# Substitutions in a nanobody against UPF0251 protein DRH17_11965

The target is the bacterial UPF0251 protein DRH17_11965.

Target sequence: MVRPQKSRLVKIDPQINYFKPRGVPMIDLEQVQLTVDELEALRLADFLGMSHEEAGKQMGVSRATFGRIIEQARKTVADALIHGKAISVDGGNYKRVDPTANRPFLCDHCQCRWEEPPGTGRPQKCPSCSHQEFHRVGEKG

Starting nanobody, numbered sequentially along its chain: QVQLQESGGGLVQAGGSLRLSCAASGSIDSDTVWTWYRQAPGKQREWVATMYGDGETLYASSVEGRFTLSRDNAKNTVYLQMNSLKPEDTAVYYCNLHTISGRYWGQGTQVTVSS

All structures and changes in binding described here are computed predictions, unconfirmed by measurement.

## Y to Q at position 59

In terms of binding the target, Y to Q at position 59 presumably makes the binder inferior to the starting design. In CDR2, Y59 hydrogen-bonds through its backbone to target Q58. Glutamine has the same backbone, so the ring may matter indirectly, but the mutant cannot be placed reliably on the target. The starting design remains the current lead.

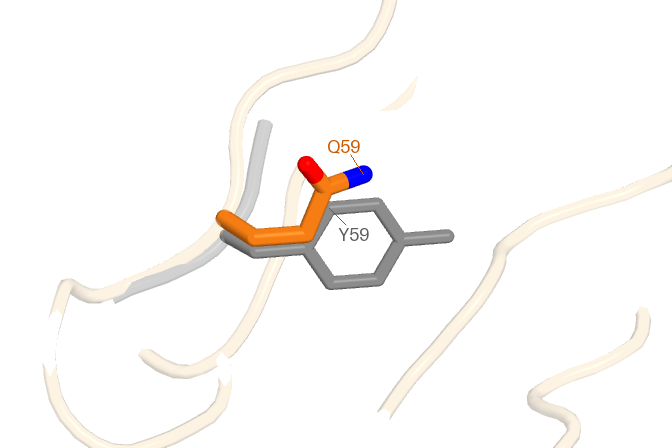
Y to Q at position 59, with the old side chain gray and the new one orange; target residues, blue in other close-ups, are too distant to appear. Dashes in these pictures mark polar contacts in a single prediction; the discussion ignores those that don't recur across predictions.

## G to L at 53, D to P at 54

Introducing G to L at position 53 and D to P at position 54 decreases predicted affinity. Neither original residue has a stable target contact, and the mutant's pose is uncertain. Removing a flexible glycine while adding a rigid proline may distort CDR2.

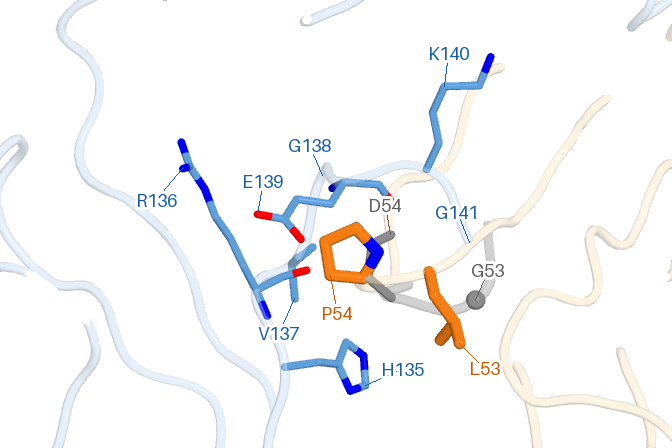
Binder L53 and P54 replacing G53 and D54, overlaid on the earlier pose near target H135 to G141.

## T to I at 57, L to M at 58

Binding is modelled for T to I at position 57 with L to M at position 58, and the pair helps. Binder T57 has no lasting contact, whereas I57 grazes target K11 and G119. Binder L58 rests against target K11, whereas M58 meets target L48. The pose shifts, and binder W47 gains packing against target Q58.

Flexible, nonpolar methionine plausibly suits the target's leucine, although neither substitution is tested alone. This mutant becomes the current lead.

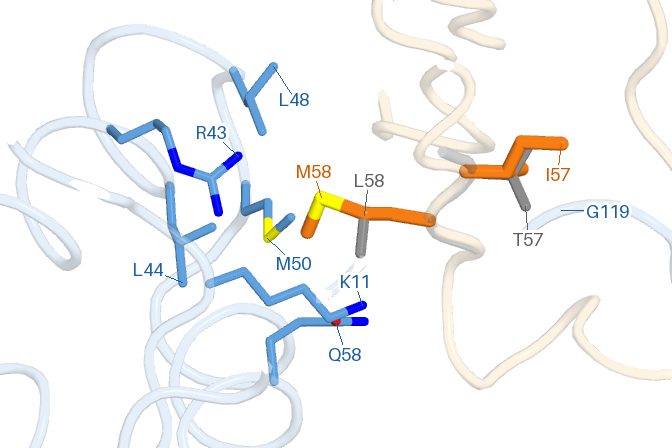
Binder I57 and M58 replacing T57 and L58, with the old binder overlaid on the new pose, near target K11, L48, Q58 and G119.

## E to R at 56, I to L at 57

With E to R at position 56 and I to L at position 57, predicted binding weakens sharply. In the current lead, E56 lies against target P99 and I57 brushes target K11 and G119. The mutant has no dependable pose, so repulsion between the arginine and target K11 or R43 is only a possibility.

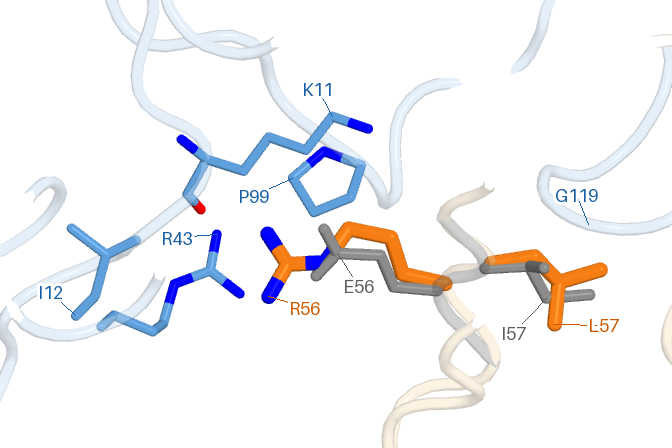
Binder R56 and L57 replacing E56 and I57, overlaid on the earlier pose near target K11, R43, P99 and G119.

## T to W at 50, G to Q at 55

Two changes are made to the binder: T to W at position 50 and G to Q at position 55. The predicted outcome is a steep decline. Binder T50 sits against target L48, while G55 has no regular partner. No reliable complex emerges. Tryptophan may be too bulky here, or the loop may need its glycine.

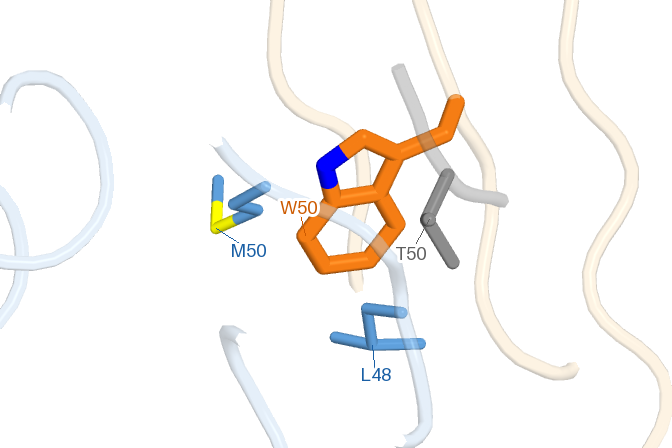
T to W at position 50, beside target L48 and M50.

## V to Y at position 33

For binding, V to Y at position 33 is expected to leave the mutant far inferior to the current lead. In CDR1, V33 makes a hydrophobic contact with target F47. The larger tyrosine may not fit these surroundings, though the mutant's placement is too uncertain to tell.

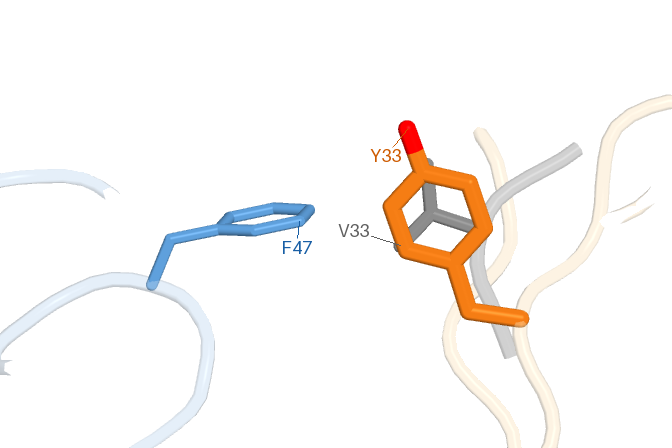
V to Y at position 33, beside target F47.

## G to P at 55, I to L at 57

Introducing G to P at position 55 and I to L at position 57 greatly lowers computed affinity. Binder G55 has no stable contact and I57 only skims target K11 and G119, so contacts explain little. Proline may force an unsuitable turn, but the mutant yields no trustworthy pose.

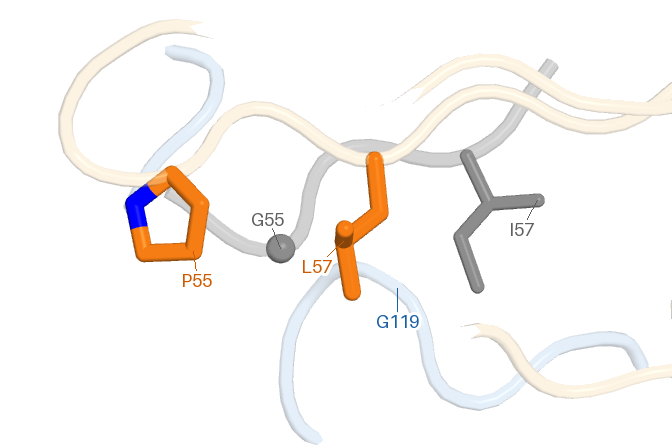
Binder P55 and L57 replacing G55 and I57, near target G119.

## G to D at 55, M to W at 58

Binding is computed for G to D at position 55 with M to W at position 58, which together hurt it badly. The mutant gives up the methionine that touches target L48, and its own contacts are unresolved. A rigid indole may crowd that site, or losing G55 may strain the loop.

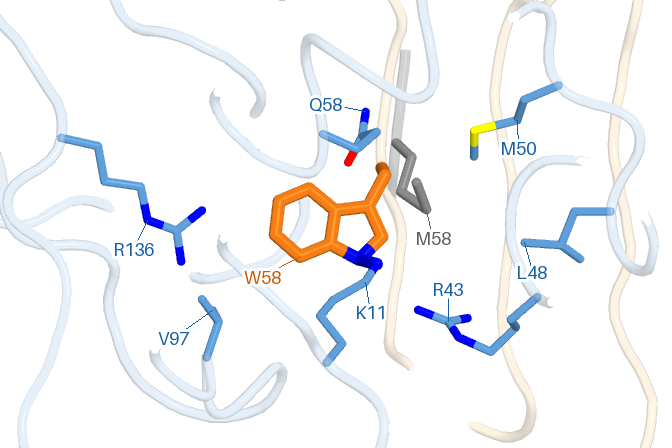
M to W at position 58, among target residues including K11, L48, M50 and Q58.

## V to L at 33, Y to V at 52

With V to L at position 33 and Y to V at position 52, modelled binding weakens greatly. In the current lead, V33 contacts target F47 and Y52 hydrogen-bonds to target R43. A valine side chain cannot make that bond, which may contribute, but no convincing pose is available to check.

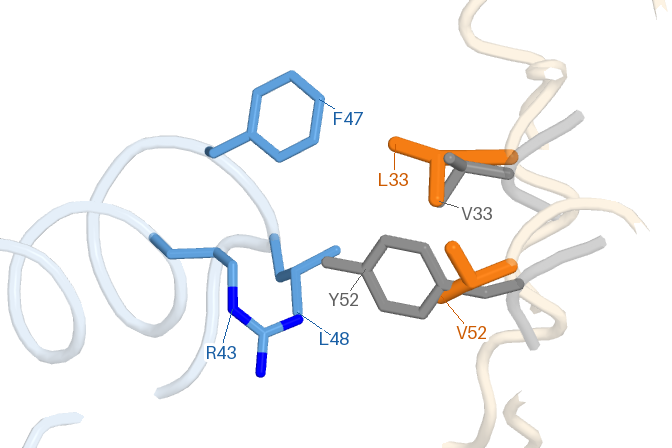
Binder L33 and V52 replacing V33 and Y52, near target R43, F47 and L48.

## E to Y at position 56

One change is made: E to Y at position 56. The result is a large predicted decline. Binder E56 leans on target P99, while Y56 cannot be located with confidence. This lead may depend on a negative charge near target K11 and R43.

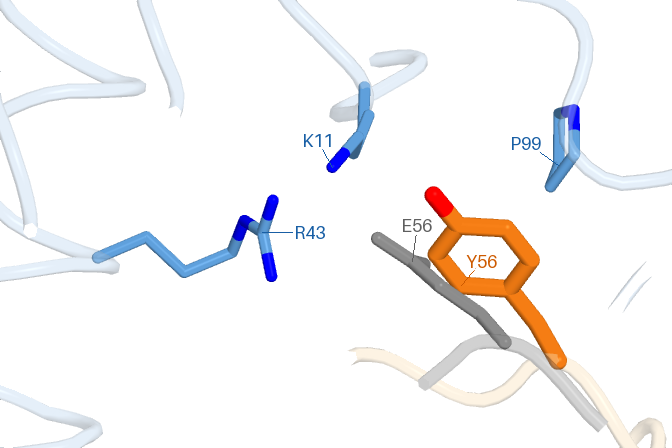
E to Y at position 56, near target K11, R43 and P99.

## H to L at position 98

As a binder, the mutant with H to L at position 98 is presumably far inferior to the current lead. In CDR3, H98 packs against target F47. The mutant's pose is unsettled, but a flat ring may suit that phenylalanine better than branched leucine does.

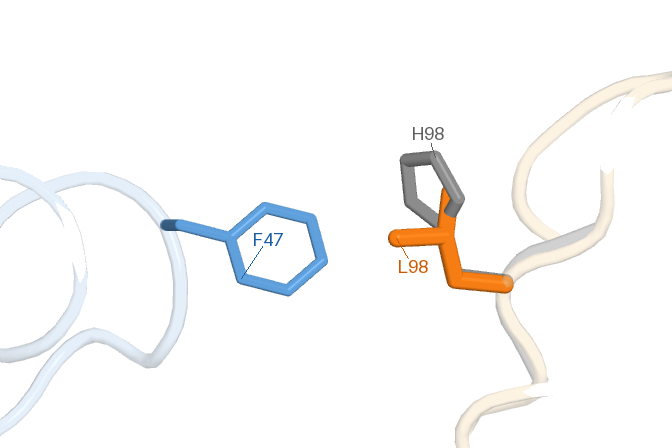
H to L at position 98, overlaid on the earlier pose beside target F47.

## V to L at 33, E to Q at 56

Introducing V to L at position 33 and E to Q at position 56 reduces expected affinity. Binder L33 keeps valine's contact with target F47, but Q56 loses glutamate's contact with target P99. Binder W47 and M58 also come away from target Q58 and L48, respectively. Packing lost with nothing gained probably explains the decline.

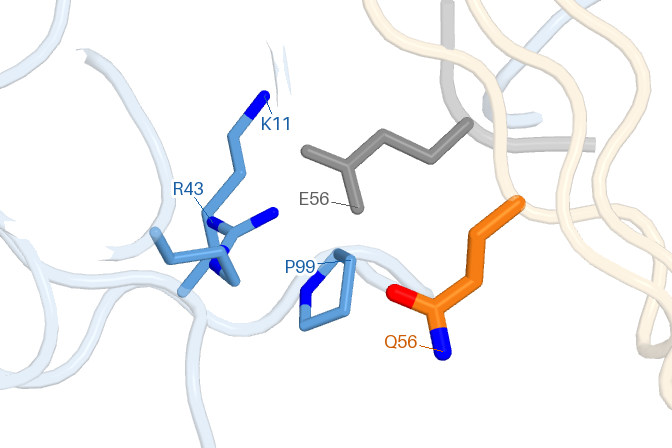
E to Q at position 56, near target K11, R43 and P99.

## V to Y at 33, Y to E at 52

Binding is evaluated for V to Y at position 33 with Y to E at position 52, and the pair is predicted to help. Binder Y33 reaches target L48 as well as F47, and E52 replaces the hydrogen bond to target R43 with a salt bridge. The pose shifts, separating binder W47 from target Q58, and binder T50 and M58 from target L48.

Y33 alone fares badly in the same background, so the charge pairing of E52 may favor a pose with room for the ring. E52 is not tested alone. This mutant becomes the current lead.

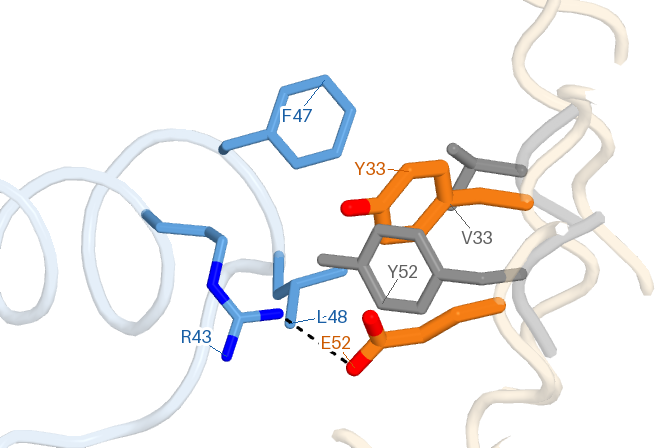
Binder Y33 and E52 replacing V33 and Y52, near target R43, F47 and L48.

## Y to M at 33, T to I at 35

With Y to M at position 33 and T to I at position 35, computed binding falls steeply. Binder M33 still meets target F47 but no longer L48, which I35, like T35, only grazes. Binder Y37 also loses its packing against that leucine. Poorer coverage of target L48 is a likely cause.

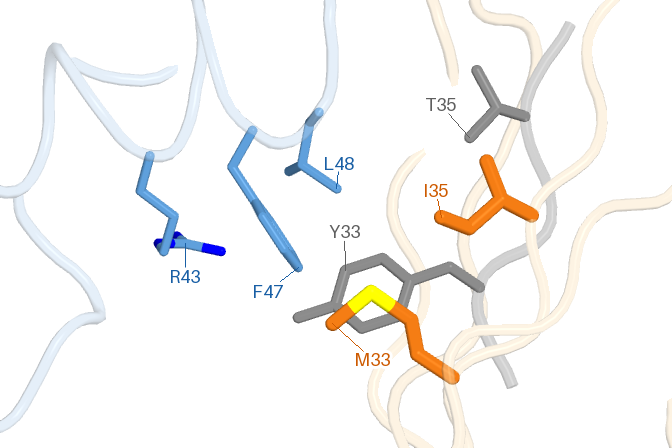
Binder M33 and I35 replacing Y33 and T35, near target R43, F47 and L48.

## E to Y at position 56, alongside Y33 and E52

An earlier change is now made to the current lead: E to Y at position 56. The predicted outcome is an improvement. Where E56 touches target P99, Y56 lies against target K11 and V97. The pose shifts and binder M58 leaves target K11, while binder E52 packs against that lysine and joins binder D54 in forming salt bridges to it.

This substitution is strongly unfavorable in the model with V33 and Y52. Perhaps E52 now supplies the negative charge, freeing position 56 for aromatic packing. The substitution is kept.

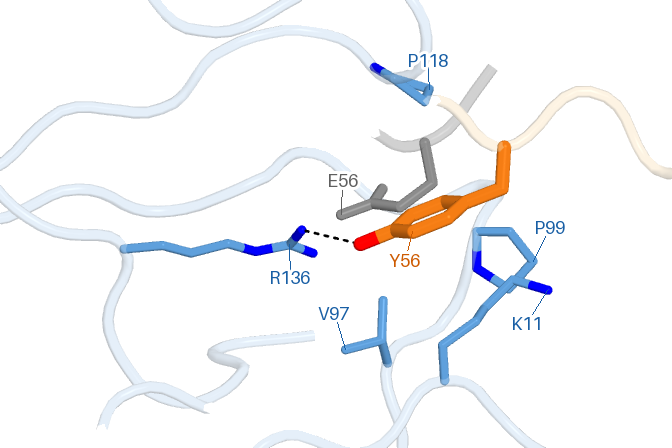
E to Y at position 56, near target K11, V97 and P99.

## The final design

The last mutant is the best overall, with predicted binding far better than the starting design's. It carries Y33, E52, Y56, I57 and M58.

Final sequence: QVQLQESGGGLVQAGGSLRLSCAASGSIDSDTYWTWYRQAPGKQREWVATMEGDGYIMYASSVEGRFTLSRDNAKNTVYLQMNSLKPEDTAVYYCNLHTISGRYWGQGTQVTVSS

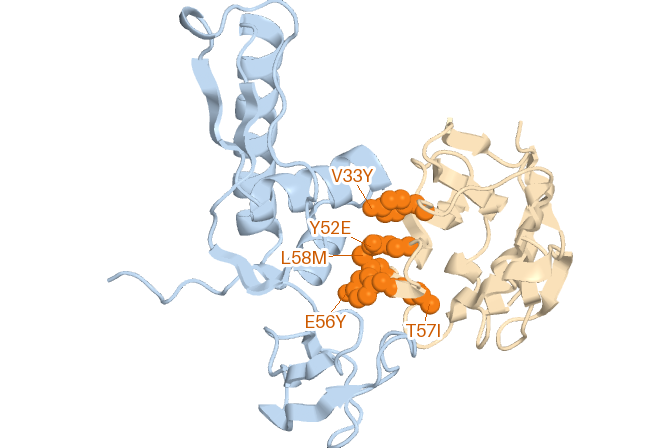
The final complex, with the target pale blue, the binder pale orange and side chains that differ from the start as orange spheres.

## What this target wants from a binder

The predictions favor rings around target F47 and L48. Binder Y33 covers both, H98 meets the phenylalanine, and Y37 packs against the leucine and hydrogen-bonds to its backbone. Compact binder T50 also touches that leucine, while flexible M58 lies against target L44, M50 and Q58. In the framework, W47 contacts target M50 and E54, and small, polar S61 hydrogen-bonds to target E54 and K57.

They also favor acidic side chains at binder positions 52 and 54, both pairing with target K11, and E52 with target R43 as well. Tyrosine at position 56 adds packing against target K11 and V97. Context matters: Y33 is favored only in designs with E52, and Y56 only with both.

The predictions disfavor Q59 and L98 in the binder. Mutants that replace G53 or G55, add proline to CDR2, or put tryptophan at position 50 or 58 also fare poorly, although each carries two substitutions, so the individual causes remain uncertain.